Client: My target is a dinitrogenase iron-molybdenum cofactor biosynthesis domain-containing protein from Sulfurospirillum: MIAVPVKTEKGDVIAPLFGKANYFSLIDAQGHIATRECSVQGGMNVVPWLQNLGVKTVLLNHVGEKPFHALLGAGIDIYYVGKERIMLKEALDQLHKGTLEKVTVMNYMKLLGDDGDHHDSGGCGCGH

The starting design is a 63-residue minibinder: QPLRLTPEERAELYQFLKTIRIWELARRDGEIDDDTYREQIARLYRRRREVVREIREAQEAAQ

The predicted pose of the binder on its target:
């Protein structure tokens, strides 16, 4: 099962922040898509929530360092969809064509490093 | 019997330790509750044992 954070219940535009997304689109092996409201808050709670749904793959724009490691530790593959706003259907097409970059410990900082605001408002140990 | 680890296998097993520490910090900092913490730690130790077993079986099969 593939999970993708999306901005609305329509499941059309990918949400930019994994840990703050209100909705996830779930794609089964037959390509059926169902969008669900995320019932937990915080990236560290999102990972167990996805595990309980049987998720093995996530497509995302950004993820914090702690949830990134939690996803890897759960055996969930992570694919980077780029910096620009992208539609869910386009991201799925790129995944099937093999044009998305898989996120690993080797490329995490290059792909998901400091592009944003430096405001560390507490809580997170990663500084981003 | 001691295991001989490739660099890739050593890095994989190290990632379990790093991830366990991340869950410990998240619990300490109040980001997750006790039930979530215990479940995640149990999953990580179980997965690590599976990986170690797979490495040992592969080495034994290569004899």
């Amino acid at each position: 099962m593939i999970a993708v954070p999306v901005k609305t219940e329509k499941g059309d535009v990918i949400a930019p922040l994994f840990g703050k997304a209100n909705y996830f689109s779930l794609i089964d092996a037959q390509g059926h898509i169902a969008t669900r409201e995320c019932s937990v808050q915080g990236g560290m709670n999102v990972v167990p929530w996805l595990q309980n749904l049987g998720v093995k793959t996530v497509l995302l724009n950004h993820v914090g360092e702690k949830p990134f490691h939690a996803l890897l530790g759960a055996g969930i593959d992570i694919y980077y969809v780029g910096k620009e706003r992208i539609m869910l259907k386009e991201a799925l097409d790129q995944l099937h064509k093999g044009t998305l970059e898989k996120v690993t410990v080797m490329n995490y900082m290059k792909l998901l490093g400091d592009d944003g605001d430096h405001h560390d408002s507490g809580g997170c140990g990663c500084g981003h | 019997q001691p295991l001989r680890l490739t660099p890739e296998e050593r890095a994989e097993l190290y990632q379990f330790l790093k991830t366990i520490r991340i869950w410990e910090l998240a619990r300490r900092d109040g980001e997750i509750d006790d039930d979530t913490y215990r479940e995640q730690i149990a999953r990580l130790y179980r997965r690590r044992r599976e990986v170690v077993r797979e490495i040992r079986e592969a080495q034994e099969a290569a004899q």

Where does it sit?

Consultant: Its two helices and connecting loop cover a helical patch of the target, including nonpolar M44, P48, A70 and G73 and polar N45, Q51, K66 and H69. All structures and effects on binding here are a prediction model's presumably reasonable guesses, not measurements.

Client: Taking the start as the working design, what does R53A do?

Consultant: Binder R53, in helix 2, has no lasting contact with the target. Predicted binding is essentially unchanged, so the working design stays. Alanine makes no contact either, which probably explains the indifference.

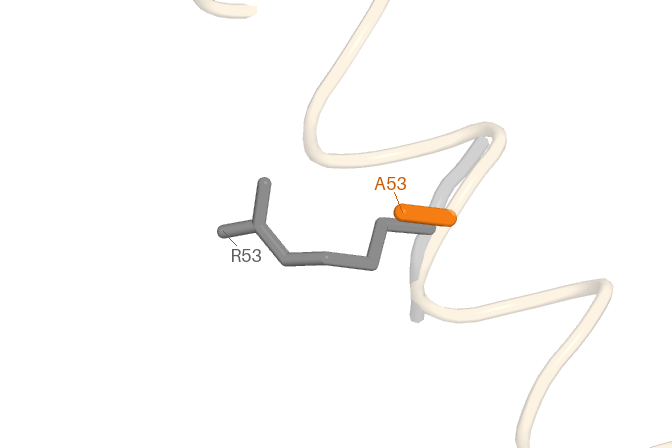
R53A has no target residue near enough to draw; close-ups show old side chains in gray, new ones in orange and target residues in blue. Here and below, any dashes link polar atoms that lie close in one sampled model; the description keeps to bonds found in a majority of the models.

Client: And E31T, in the loop?

Consultant: E31 forms a backbone hydrogen bond to target N45 and a salt bridge with target K66. The predicted effect is neutral, and E31 stays. Threonine keeps the hydrogen bond, while the salt bridge disappears and binder A26 and I32 leave target M44. Those lost contacts seem dispensable.

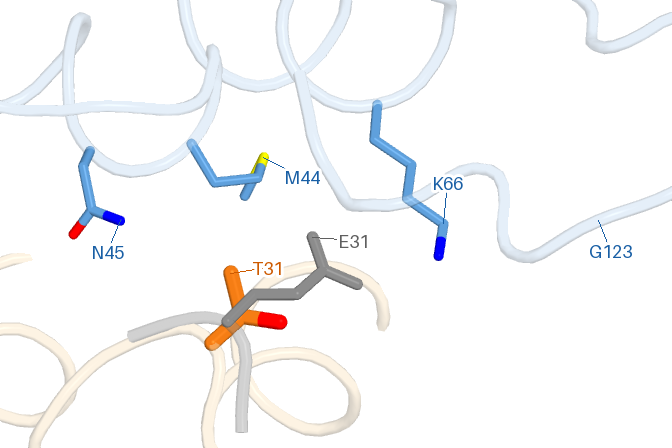
E31T with target M44, N45 and K66.

Client: What about F16H, I22V and L44F together?

Consultant: In helix 1, F16 grazes target G73 and I22 rests against target M44, K66 and H69. L44, in helix 2, covers G73. The combination is predicted to impair binding and is dropped. Valine keeps isoleucine's partners and binder T19 reaches G73, but neither H16 nor F44 holds a contact. Losing the leucine's packing may contribute.

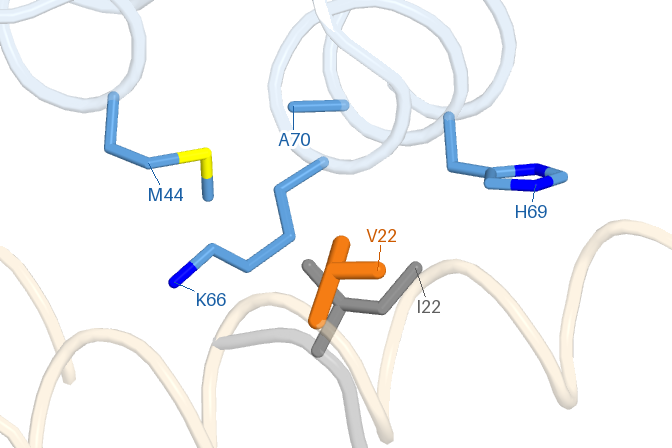
I22V with target M44, K66, H69 and A70.

Client: How do Q15E, I32S and Q40R fare?

Consultant: Q15, in helix 1, hydrogen-bonds to target H69, and loop residue I32 touches target M44. Q40, in helix 2, lies on target P48 and hydrogen-bonds to target Q51. The predicted effect is strongly negative, so none is kept. No reliable pose emerges, leaving no contacts to explain it.

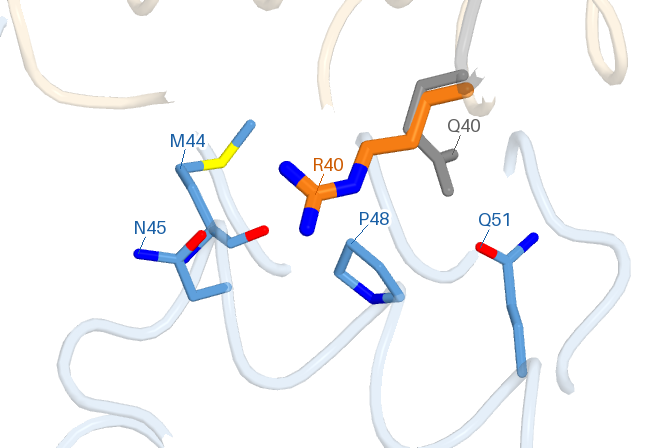
Q40R, laid onto the earlier design's pose, with target M44, N45, P48 and Q51.

Client: And I32F, Q40M and L44Y?

Consultant: On the target, I32 meets M44, Q40 meets P48 and Q51, and L44 meets G73. This set is predicted to destabilize the complex severely and is discarded. The binder's placement becomes uncertain. The larger rings might crowd the interface, but no single mutation can be blamed.

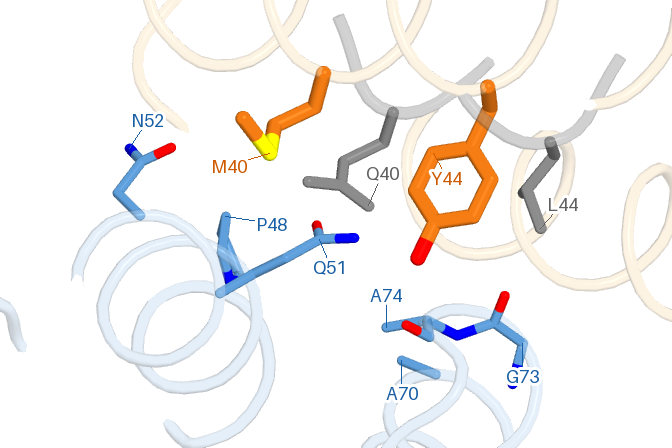
Q40M and L44Y with target P48, Q51, A70 and G73.

Client: What does R43F do alone?

Consultant: R43, in helix 2, only brushes target Q51 and N52. The mutation is predicted to improve binding and enters the working design. Phenylalanine settles against target A74, where a nonpolar ring probably suits the methyl group better than a flexible, charged side chain does.

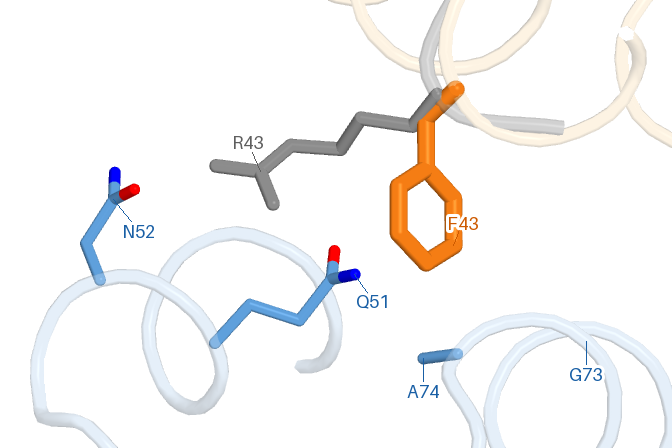
R43F with target Q51, N52, G73 and A74.

Client: On that background, what about Q15N, I22A and I32Q?

Consultant: Q15 bonds to target H69, I22 contacts target M44, K66 and H69, and I32 shares M44. The predicted effect is strongly negative, and the set is dropped. N15 bonds to both backbone and side chain of H69 and reaches target V105. However, A22 loses H69, and Q32 trades M44 for a hydrogen bond to target N45. Thinner nonpolar packing may outweigh the new bonds.

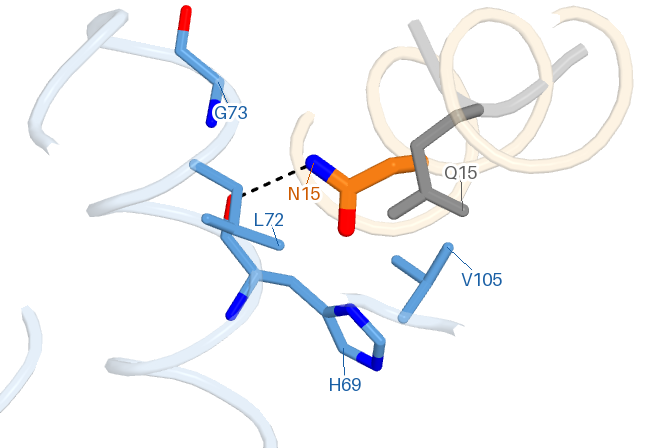
Q15N with target H69, L72, G73 and V105.

Client: And I22L by itself?

Consultant: I22 spans target M44, K66 and H69. Leucine is predicted to impair binding, so isoleucine stays. L22 loses M44, although binder K18 gains a salt bridge with target E65. The two side chains are equal in size, so shape probably matters here.

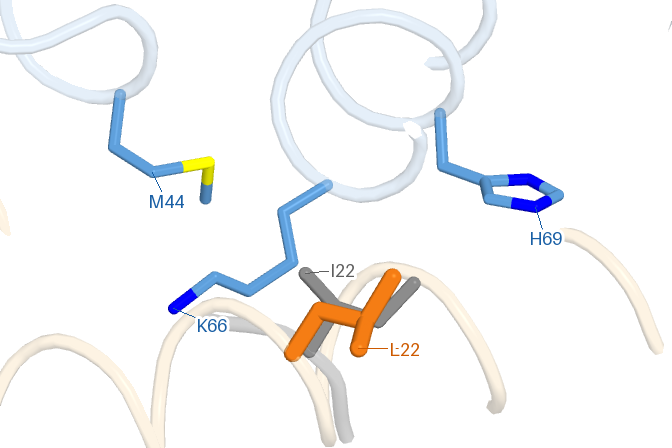
I22L with target M44, K66 and H69.

Client: What happens with A26G?

Consultant: A26, in helix 1, leans on target M44. The predicted effect is negative, and alanine remains. Glycine loses that contact, binder I32 also leaves M44, and binder E31 loses its salt bridge. The same losses were tolerated with E31T, so glycine's tendency to loosen helices may be the better explanation.

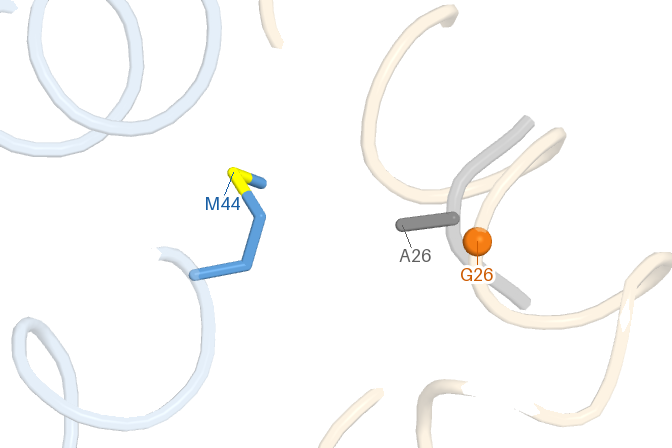
A26G with target M44.

Client: How about F16Y, I22F and E31D?

Consultant: F16 skims target G73, I22 sits on target M44, K66 and H69, and E31 engages target N45 and K66. Together the mutations are predicted to destabilize the complex greatly, and none is adopted. There is no dependable pose, so crowding at binder position 22 is only a guess.

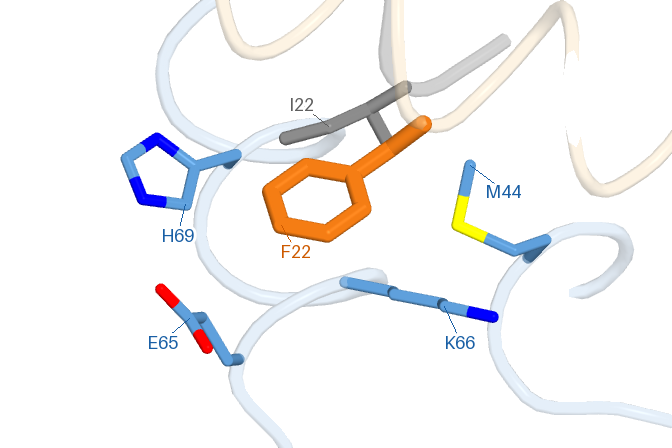
I22F with target M44, E65, K66 and H69.

Client: And Q15T, E31R and I32H?

Consultant: The target partners are H69 for Q15, N45 and K66 for E31, and M44 for I32. This design is predicted to impair binding sharply and is set aside. It cannot be placed with confidence. Arginine might repel target K66, but its effect is not isolated.

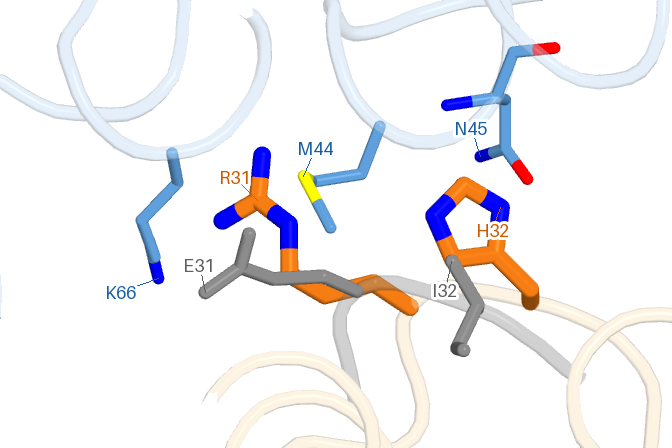
E31R and I32H, laid onto the earlier design's pose, with target M44, N45 and K66.

Client: What about E12V, Q15N and I32V?

Consultant: E12, in helix 1, has no stable partner, Q15 bonds to target H69, and I32 touches target M44. The predicted effect is positive, and all three join the working design. N15 bonds to the backbone and side chain of H69 and rests on target V105, while both valines make only glancing contacts. Binder E8, A11 and F16 now meet target M106, V105 and G73, respectively, though some packing on target M44, P48 and A70 is lost. The longer footprint of helix 1 may explain the gain, but no mutation earns the credit alone.

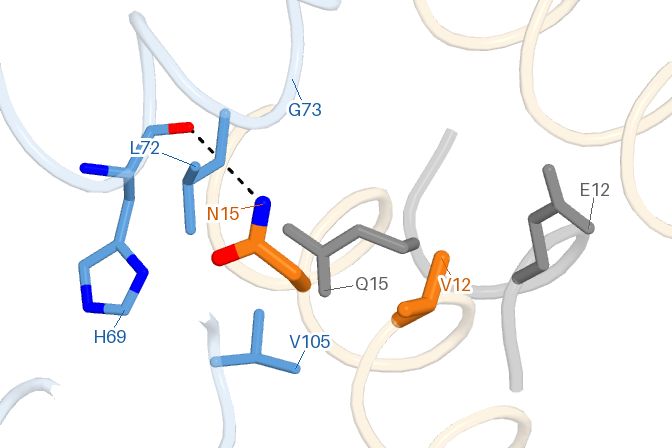
Q15N and E12V with target H69, L72, G73 and V105.

Client: How do E8D, D29K and L44Y compare with that?

Consultant: In helix 1, E8 touches target M106 and D29 has no regular partner. L44 covers target G73. The trio is predicted to destabilize the complex markedly and is dropped. Y44 bonds to the backbone of target A70, but D8 hardly reaches M106 and packing on target V105 fades. K29 also sits near target K66, so charge repulsion may contribute.

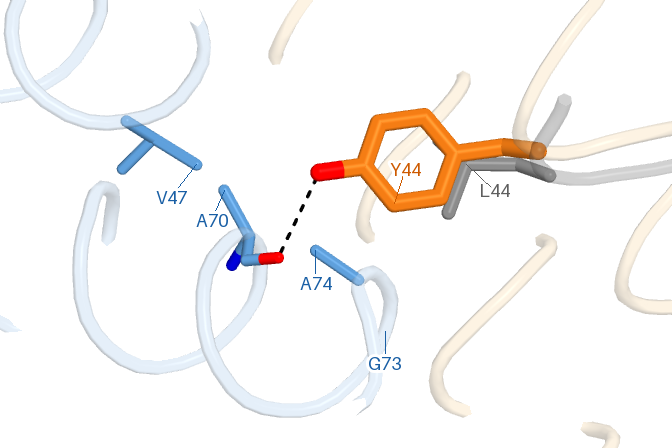
L44Y with target V47, A70, G73 and A74.

Client: And E8K, K18R and Q40M?

Consultant: E8 meets target M106, and Q40 bonds to target Q51. K18, in helix 1, pairs with target E65 and lies against target H69. The predicted effect is strongly negative, so the working design stands. R18 keeps both partners and adds a hydrogen bond to H69, but K8 loses M106 and M40 replaces its hydrogen bond with packing on target P48 and Q51. Either loss could matter.

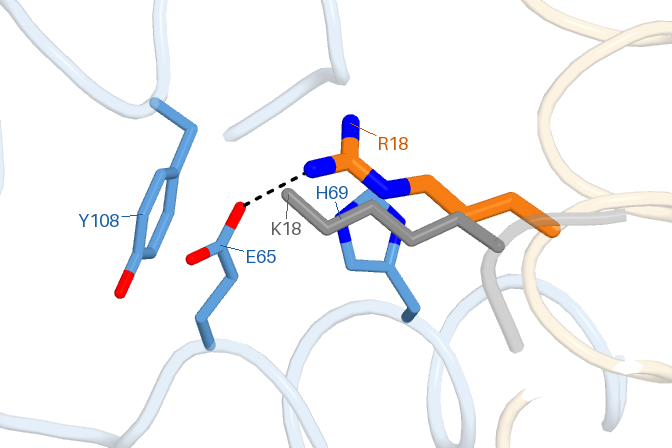
K18R with target E65, H69 and Y108.

Client: What does L25K do?

Consultant: L25, in helix 1, makes no persistent target contact. Predicted binding stays about level, and leucine is retained. Lysine finds no partner either, so the position probably contributes little to the interface.

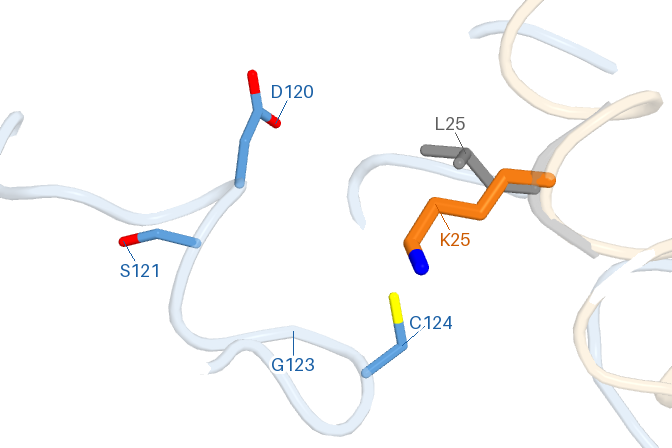
L25K with target D120, S121, G123 and C124.

Client: And R47N?

Consultant: R47, in helix 2, also lacks a persistent target contact. The mutation is predicted to impair binding severely, so arginine stays. Asparagine has no partner, but contacts shift elsewhere: binder E8, F16 and T19 lose packing on target M106, G73 and H69, respectively, while other contacts form. Nothing local explains so large an effect, though asparagine's poor fit to helices might.

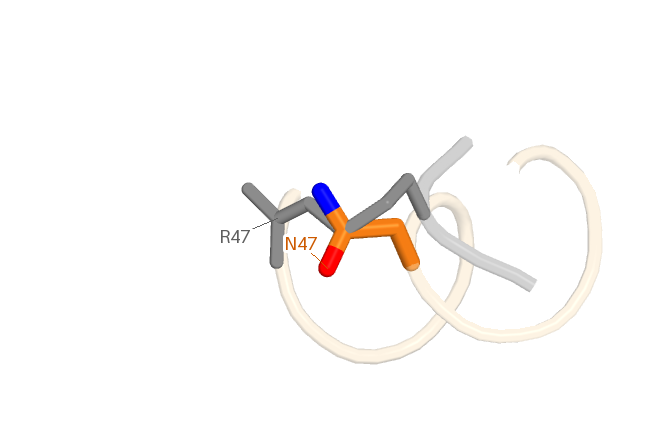
R47N, with no target residue close enough to draw.

Client: What about E8D, W23P and F43A?

Consultant: E8 contacts target M106, W23 in helix 1 covers target M44 and P48, and F43 meets target A74. The predicted effect is heavily negative, and all three are discarded. No trustworthy pose remains. Proline probably disrupts the helix, and two aromatic side chains vanish at once.

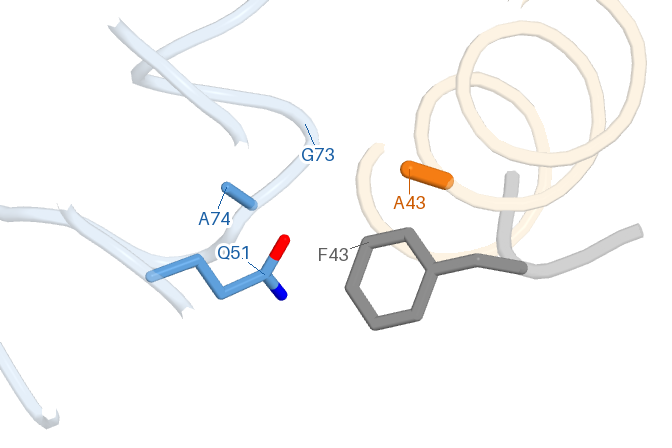
F43A with target Q51, G73 and A74.

Client: And W23Y alone?

Consultant: W23 lies across target M44 and P48. Tyrosine is predicted to stabilize the complex and joins the working design. It packs against target M44 and A70 and hydrogen-bonds to the M44 backbone. Binder V32 and Q40 settle onto M44 and P48, respectively, while binder E31 loses its salt bridge. A smaller ring with a hydroxyl plausibly fits more snugly.

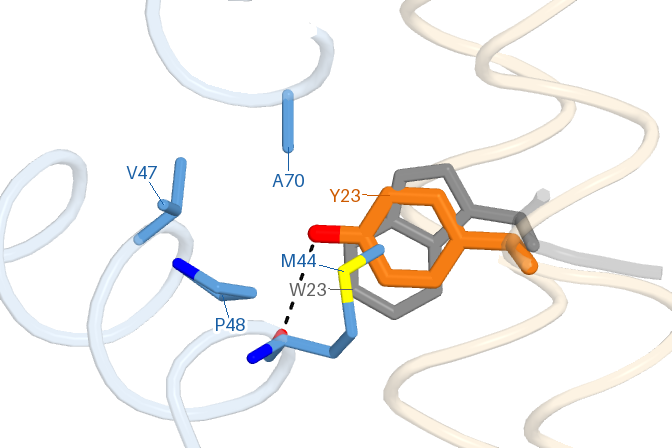
W23Y with target M44, V47, P48 and A70.

Client: How do N15F, I22W and F43L fare?

Consultant: N15 bonds to target H69 and touches target V105, I22 spans target M44, K66 and H69, and F43 rests on target A74. The set is predicted to impair binding greatly and is not kept. F15 contacts target F68, H69, L72 and V105 but forfeits the hydrogen bonds. W22 exchanges M44 for target E65, while L43 keeps A74. Added bulk apparently cannot replace the lost interactions.

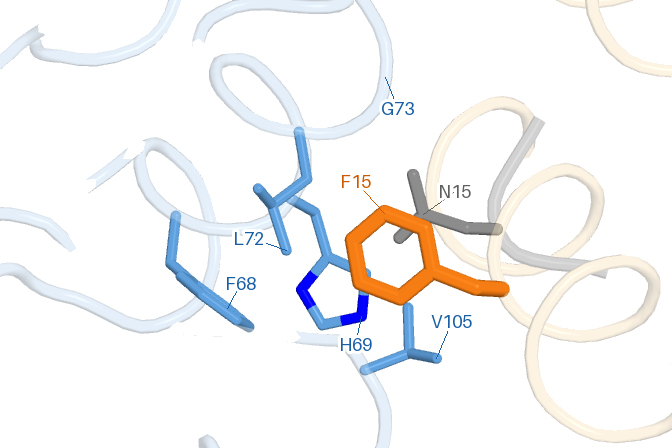
N15F with target F68, H69, L72, G73 and V105.

Client: Which design is best overall?

Consultant: The one carrying E12V, Q15N, W23Y, I32V and R43F, which together are predicted to improve binding greatly over the start, with a confidently modelled interface: QPLRLTPEERAVLYNFLKTIRIYELARRDGEVDDDTYREQIAFLYRRRREVVREIREAQEAAQ

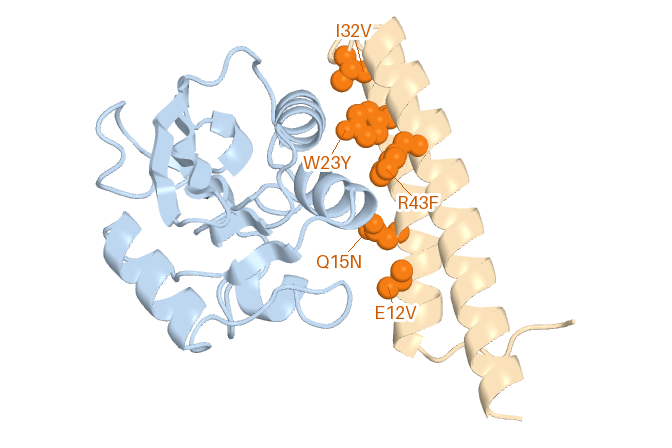
The final complex, with the target pale blue, the binder pale orange and side chains that differ from the start as orange spheres.

Client: So what does this target want from a binder?

Consultant: The predictions favor close nonpolar packing with well-placed hydrogen bonds. Single mutations support binder I22 across target M44, K66 and H69, binder Y23 against target M44 and A70, and binder F43 on target A74. Combined mutations suggest, less firmly, a short amide at binder position 15 for target H69, with binder E8 and A11 reaching target M106 and V105. Binder K18, T19, Q40 and L44 add contacts with target E65, H69, Q51 and G73, respectively, and the loop lies against target M44 and N45.

The predictions disfavor reshaping binder I22 and placing poor helix formers at binder positions 26 and 47, even without direct contact. Proline in helix 1 and positive charge near target K66 also look risky, though both appear only alongside other mutations.